The target is a DUF1652 domain-containing protein from the Pseudomonas syringae group.

Target sequence: MFSKTDIQRVLETAFLPSRCECVVASNETFSVKLLHPQSGDIQLYVMGLSFSEVESSRSIARLVLSLREQRDLMGQMELSMRRLA

Starting nanobody binder, numbered sequentially along the chain: QVQLVESGGGLVQAGGSLRLSCAASGFTISGYTVGWYRQAPGKEREFVAAINGLLDLIYYADSVKGRFTISRDNAKNTVYLQMNSLKPEDTAVYYCAVIRYIGAYGEDGPLYWGQGTQVTVSS

This is the structural model for those sequences.
Amino acid sequence: MFSKTDIQRVLETAFLPSRCECVVASNETFSVKLLHPQSGDIQLYVMGLSFSEVESSRSIARLVLSLREQRDLMGQMELSMRRLA
Amino acid sequence: QVQLVESGGGLVQAGGSLRLSCAASGFTISGYTVGWYRQAPGKEREFVAAINGLLDLIYYADSVKGRFTISRDNAKNTVYLQMNSLKPEDTAVYYCAVIRYIGAYGEDGPLYWGQGTQVTVSS
Repeated sequence: MFSKTDIQRVLETAFLPSRCECVVASNETFSVKLLHPQSGDIQLYVMGLSFSEVESSRSIARLVLSLREQRDLMGQMELSMRRLA
Repeated sequence: QVQLVESGGGLVQAGGSLRLSCAASGFTISGYTVGWYRQAPGKEREFVAAINGLLDLIYYADSVKGRFTISRDNAKNTVYLQMNSLKPEDTAVYYCAVIRYIGAYGEDGPLYWGQGTQVTVSS
């Protein structure tokens, strides 16, 4: 139902204000990199995501929610580490 | 306070097994990518394995696939590395880390490192 291009377009707009770089890595896999909109620092980078896991609107939405949560948790960890100093 | 404490290192003969543990405090391990790096004398730290419970992802370096197994116990807030069929080349200090990246494993990927545990594999 969804083409690889459609999946990329959806993912690339799903994480604003973070920039999302969604890159096809092989016939079967892709990567997602989320970048801070101002500094360009990497907030999250996941390789080896499978196109077979994003065949539907529901599975794409699940991935987006999981990646947003992961980005937020990594951000929380980074702030926590700075406060320890 | 975020803390990672590695244990389970030691001296083992080639072909043997060890199980490393990484106990975490100050955060819930299952929501993060946590894994293992190692550093042999005179070499840079290299990625070994990682697990992310939120994304259901596990990844291994090619050099350890089929011999090492990463797992977690959420009740103990602990990640494990089961190391089988050990080789002298596996001799290193093994570090637990909270990892920003899956699949791109430079030394600058981890947000936080444990103190390390020594693994020595004799021939």

Every structure and outcome here is a computed prediction, with nothing measured in a lab.

## Round 1: G103Y

The binder's G103, in CDR3, only grazes target M47. What does the replacement G103Y do?

The modelled interface improves, and this becomes the parent sequence. Y103 packs against target Y45. Elsewhere, binder Y59 gains target M47 and binder V98 gains target M74 and M77, while binder I102 loses its backbone hydrogen bonds and binder L55 leaves target S66. The benefit may come from this rearrangement as much as from the ring itself.

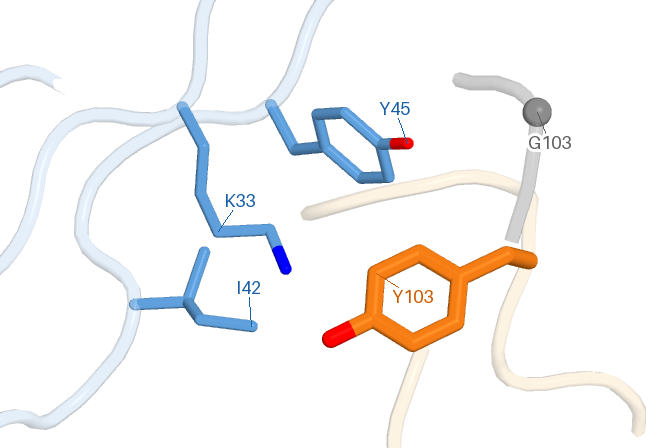
G103Y near target I42 and Y45, with the old binder laid onto the new pose (old side chain gray, new orange, target blue). Here and below, any dashes link polar atoms that lie close in one sampled model; some don't hold up in repeat predictions, and the text doesn't count them.

## Round 2: L57Y

In CDR2, binder L57 packs against target L49. How does L57Y fare?

The modelled interface deteriorates sharply, so the parent sequence stays. No reliable pose emerges; tyrosine may be too bulky for this leucine-to-leucine contact.

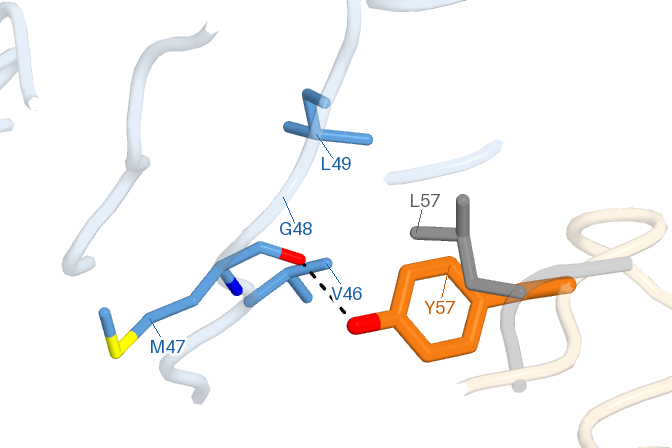
L57Y beside target V46 to L49.

## Round 3: L55I

Binder L55, also in CDR2, rests on target V46. What follows from L55I?

The modelled interface is essentially unchanged, and leucine is kept. I55 touches target V46 and L67, and binder L111 gains target M81. The two similarly sized hydrophobic side chains seem interchangeable here.

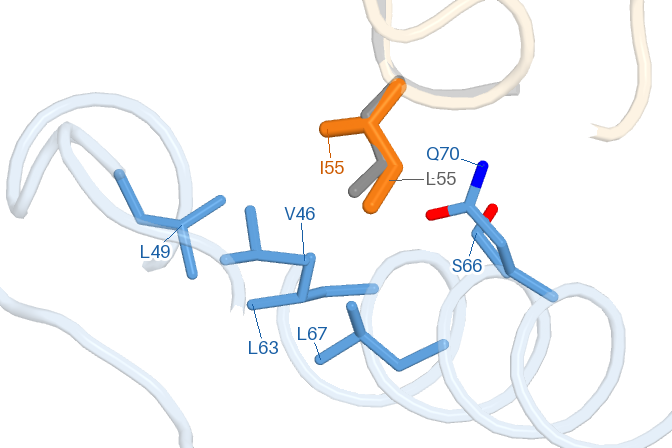
L55I with target V46, S66 and L67.

## Round 4: L57D

What if binder L57, the partner of target L49, undergoes the replacement L57D?

The modelled interface deteriorates badly, and L57 stays. The binder cannot be placed with confidence. A charge probably suits the nonpolar L49 poorly, and together with round 2 this suggests that both size and hydrophobicity matter.

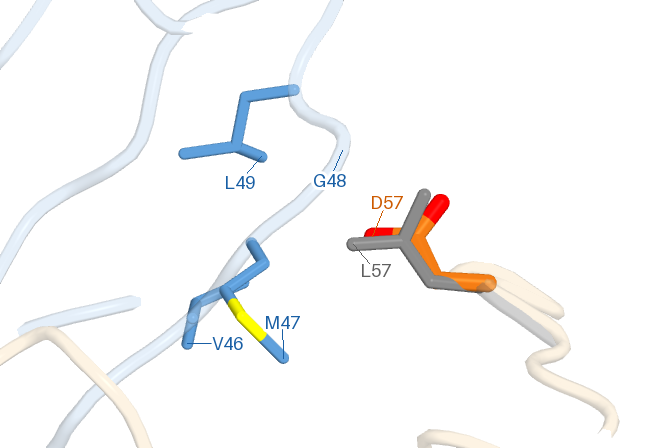
L57D laid onto the earlier pose, near target V46 to L49.

## Round 5: L54M and Y103S

Binder L54, in CDR2, lies against target E69 and Q70, and binder Y103 against target Y45. What do L54M and Y103S do together?

The modelled interface improves, and both enter the parent sequence. M54 keeps leucine's contacts and adds target S66, while S103 makes no lasting contact. Flexible methionine may follow the helix surface better, but neither replacement can be credited alone. The ring at 103 is evidently dispensable in this combination.

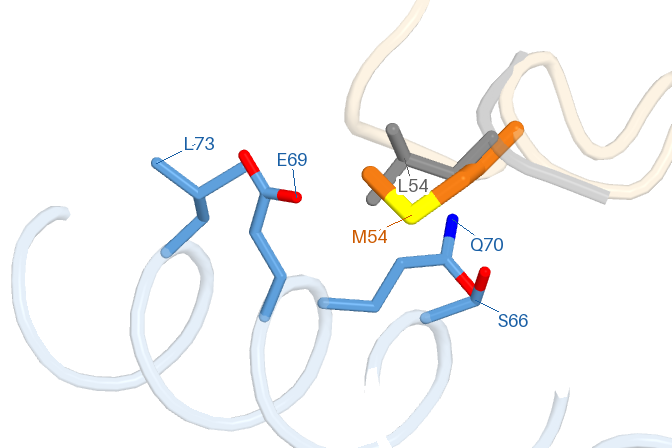
L54M with target S66, E69 and Q70.

## Round 6: L55H

Binder L55 still packs against target V46. What is the effect of L55H?

A large deterioration of the modelled interface leaves the parent sequence in place. H55 touches target V46, L49, S66 and L67, and binder L57 gains target G48. Despite the added contacts, a polar ring probably fits poorly in this largely hydrophobic patch.

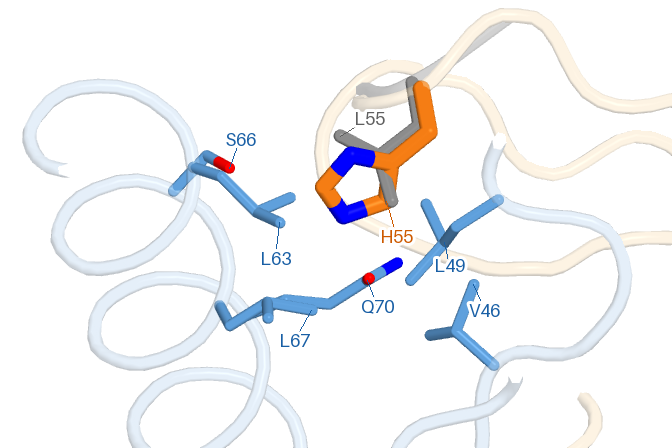
L55H among target V46, L49, S66 and L67.

## Round 7: Y59W

Binder Y59, in CDR2, packs on target M47 and hydrogen-bonds to its backbone. How does Y59W compare?

The modelled interface deteriorates steeply, so tyrosine stays. W59 keeps the hydrogen bond but loses the packing, while binder L55 gains target L67. The larger ring seemingly cannot make both interactions with M47 at once.

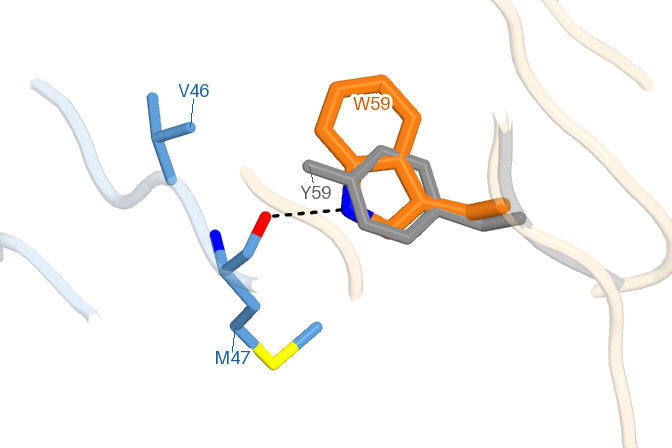
Y59W beside target V46 and M47.

## Round 8: F27L

In CDR1, binder F27 leans on M77 of a target helix. What happens with F27L?

The modelled interface deteriorates greatly, and F27 remains. There is no dependable pose. Methionine packs well against aromatic rings, and leucine may lack the surface to cover it or to support the loop.

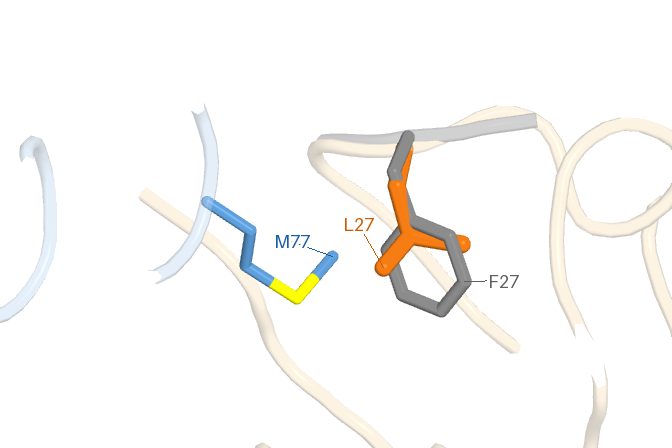
F27L laid onto the earlier pose, near target M77.

## Round 9: Y59N

Binder Y59 holds target M47 through packing and a hydrogen bond. What does Y59N bring?

Here the modelled interface deteriorates severely, and the replacement is dropped. N59 has no persistent contact, probably because it is too short. Binder V98 and I102 lose target M74 and M47, respectively, although binder Q1 gains target L84 and binder L55 gains target L67 and Q70.

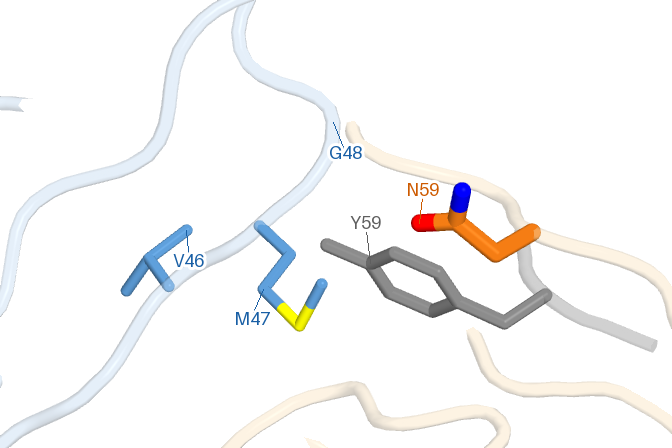
Y59N near target V46, M47 and G48.

## Round 10: F27E and I102Y

Binder F27 contacts target M77, and binder I102, in CDR3, contacts target M47. How do F27E and I102Y fare as a pair?

The modelled interface deteriorates heavily, and neither is kept. No trustworthy pose is found. Losing the ring at 27 could suffice, given round 8, so the effect of I102Y remains unknown.

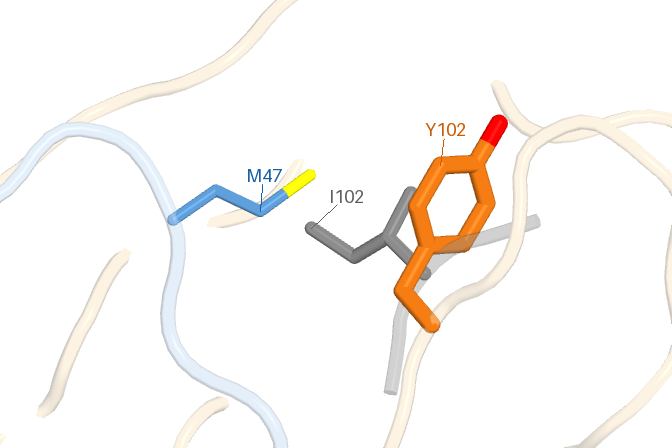
I102Y laid onto the earlier pose, near target M47.

## Round 11: N52S

Binder N52, in CDR2, hydrogen-bonds to target Q70. What does N52S change?

The modelled interface deteriorates sharply, so N52 stays. The pose becomes uncertain. Serine can form hydrogen bonds too, but may not reach as far as asparagine's amide.

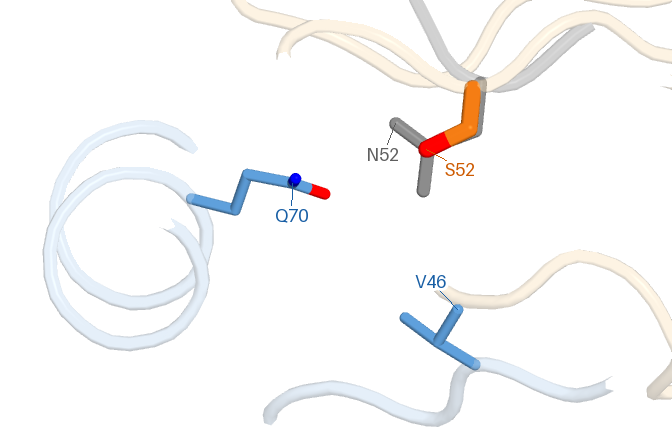
N52S near target V46 and Q70.

## Round 12: Y32F

Binder Y32, in CDR1, packs against target L73, M74 and M77. What comes of Y32F?

The modelled interface improves, giving a new parent sequence. F32 touches the same residues, so contacts alone do not explain the gain. Tyrosine's hydroxyl bonded to the backbone of target L73 in the starting design but no longer did by this round, and shedding it may suit the hydrophobic surroundings.

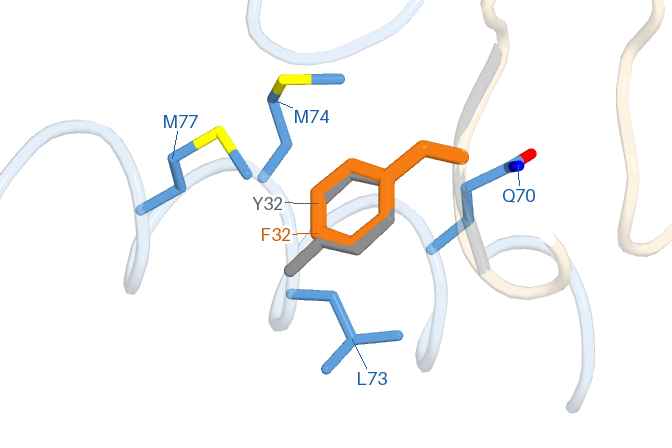
Y32F against target L73, M74 and M77.

## Round 13: R100F

In CDR3, binder R100 packs on target Q43 and forms a salt bridge with target E78. What is the result of R100F?

The modelled interface deteriorates by a wide margin, and arginine is retained. F100 trades both interactions for packing on target M74, which apparently cannot make up for the lost charge pair.

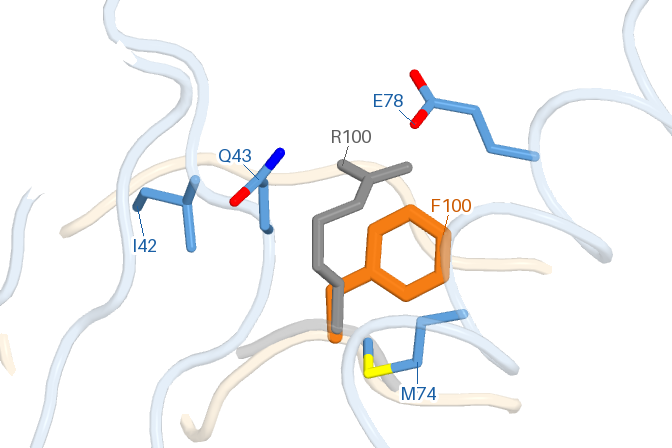
R100F with target Q43, M74 and E78.

## Round 14: M54H

Binder M54 lies along target S66, E69 and Q70. How does M54H perform?

The modelled interface deteriorates strongly, so methionine stays. H54 keeps those contacts and adds a hydrogen bond to target E69, but the backbone of binder G31 loses its bond to target Q70. The rigid ring may disturb how Q70 is held.

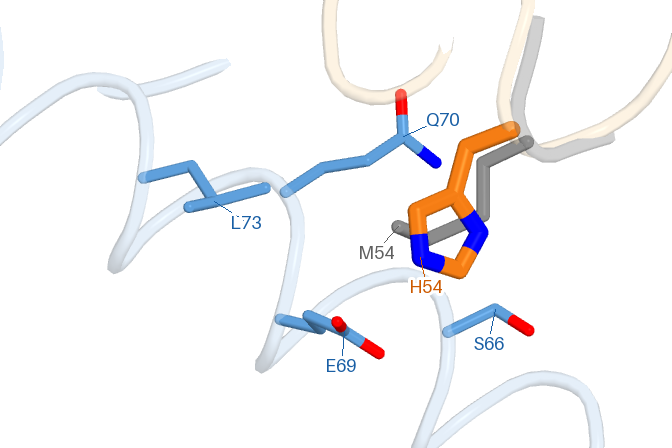
M54H with target S66, E69 and Q70.

## Round 15: Y112D

Binder Y112, in CDR3, packs against target M81. What does Y112D do?

The modelled interface deteriorates, and the parent sequence is unchanged. D112 still touches M81, but binder V98 loses target M74. A small charged group is probably a poorer cover for methionine than a ring.

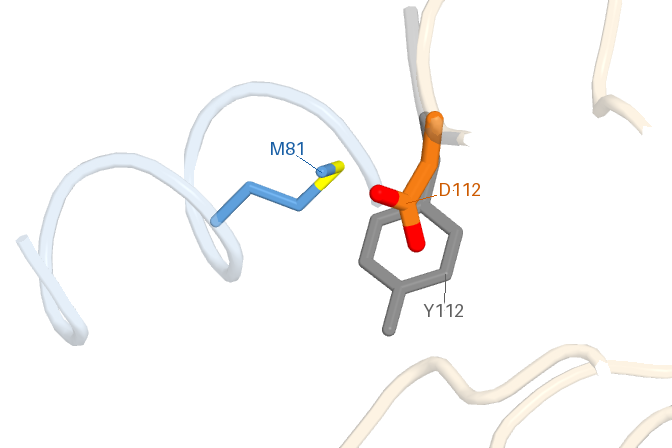
Y112D beside target M81.

## Round 16: L55H

The parent sequence now carries F32, and its L55 still touches target V46. What does L55H do in this setting?

Again the modelled interface deteriorates greatly, and leucine stays. H55 leaves V46, packs on target L49 and L67, and hydrogen-bonds to target S66 and Q70, while binder G31 loses its bond to Q70. New polar bonds seem not to offset placing histidine in a hydrophobic patch.

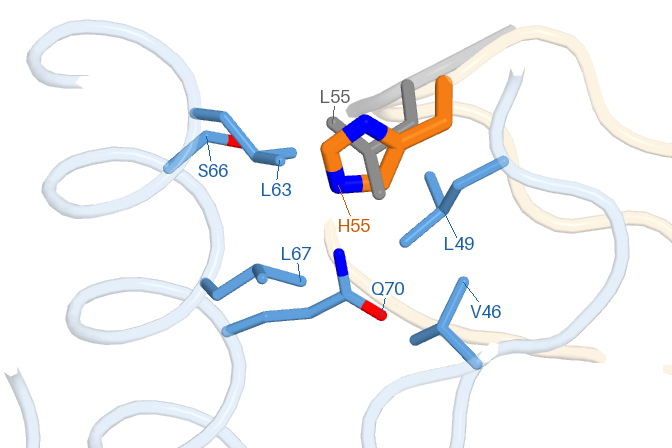
L55H among target L49, S66, L67 and Q70.

## Round 17: N52L

Binder N52 retains its hydrogen bond to target Q70. What follows from N52L?

The modelled interface deteriorates drastically, and the replacement is discarded. No convincing pose forms. Leucine is close to asparagine in size but its side chain cannot hydrogen-bond, so with round 11 this suggests a need for both reach and polarity.

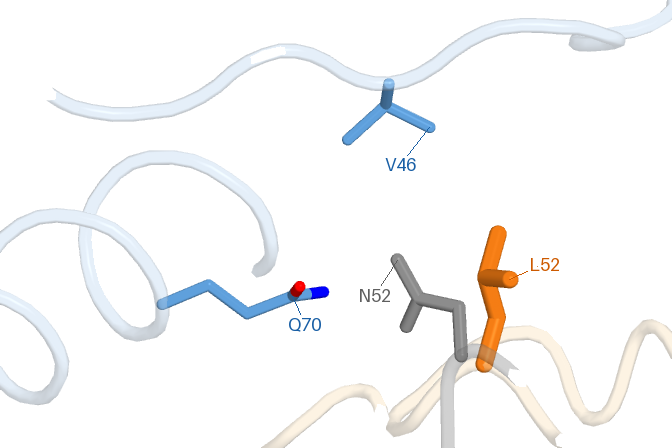
N52L near target V46 and Q70.

## Round 18: Y59T

Binder Y59 meets both the side chain and the backbone region of target M47 through packing and a hydrogen bond. How does Y59T fare?

The modelled interface deteriorates, though less than with tryptophan or asparagine, and Y59 stays. T59 makes no stable contact, presumably falling short of M47. The contacts do not explain the milder loss.

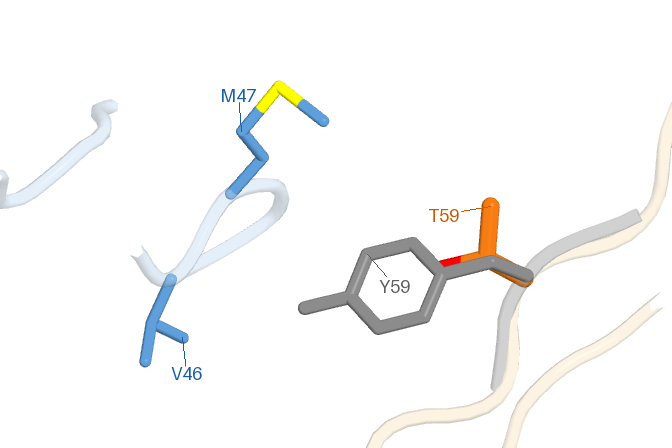
Y59T near target V46 and M47.

## Round 19: Y59V

What happens when binder Y59, packed and hydrogen-bonded to target M47, undergoes Y59V?

The modelled interface deteriorates severely, so tyrosine is kept. No clear pose results. Valine offers neither tyrosine's reach nor its hydroxyl, and probably loses both interactions.

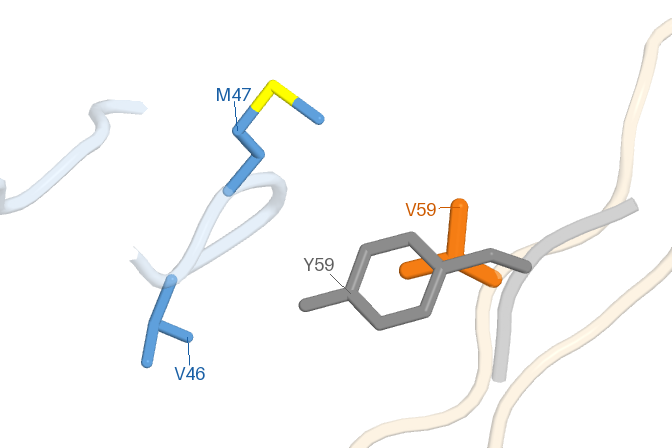
Y59V near target V46 and M47.

## What the target wants

The best design comes from round 12 and differs from the start by Y32F, L54M and G103S. Its modelled interface is greatly improved, though predicted with only moderate confidence.

Final sequence: QVQLVESGGGLVQAGGSLRLSCAASGFTISGFTVGWYRQAPGKEREFVAAINGMLDLIYYADSVKGRFTISRDNAKNTVYLQMNSLKPEDTAVYYCAVIRYISAYGEDGPLYWGQGTQVTVSS

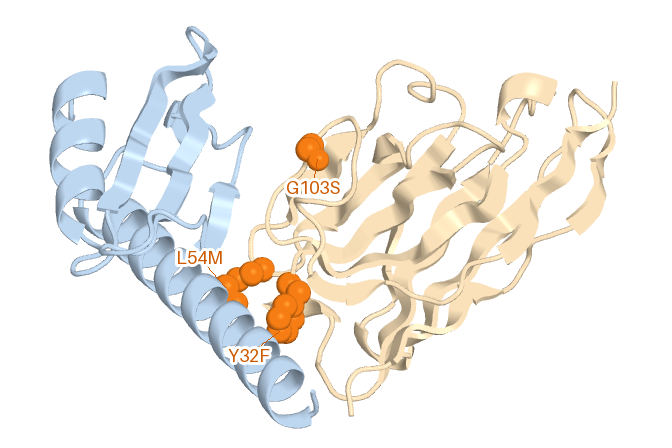
The whole final complex, with the target pale blue, the binder pale orange and the changed side chains as orange spheres.

The predictions favor aromatic cover for the target's helical L73, M74, M77 and M81, supplied by binder F27, F32 and Y112. Binder V2, V98 and L111 add packing there, and binder Y101 and I102 meet target I42, Y45 and M47, though none of these was varied alone.

In CDR2, they favor leucine or isoleucine at 55 against target V46, leucine at 57 against target L49, and tyrosine at 59 to both pack on and bond to target M47. Methionine at 54 is favored alongside serine at 103, which needs no direct contact. The polar anchors to preserve are binder N52 and the G31 backbone with target Q70, and binder R100 with target E78.

The predictions disfavor acidic residues on the hydrophobic patches, histidine at binder 54 or 55, tyrosine at 57, loss of the ring at 27, and every replacement tried at 52, 59 and 100, even those that bring new contacts.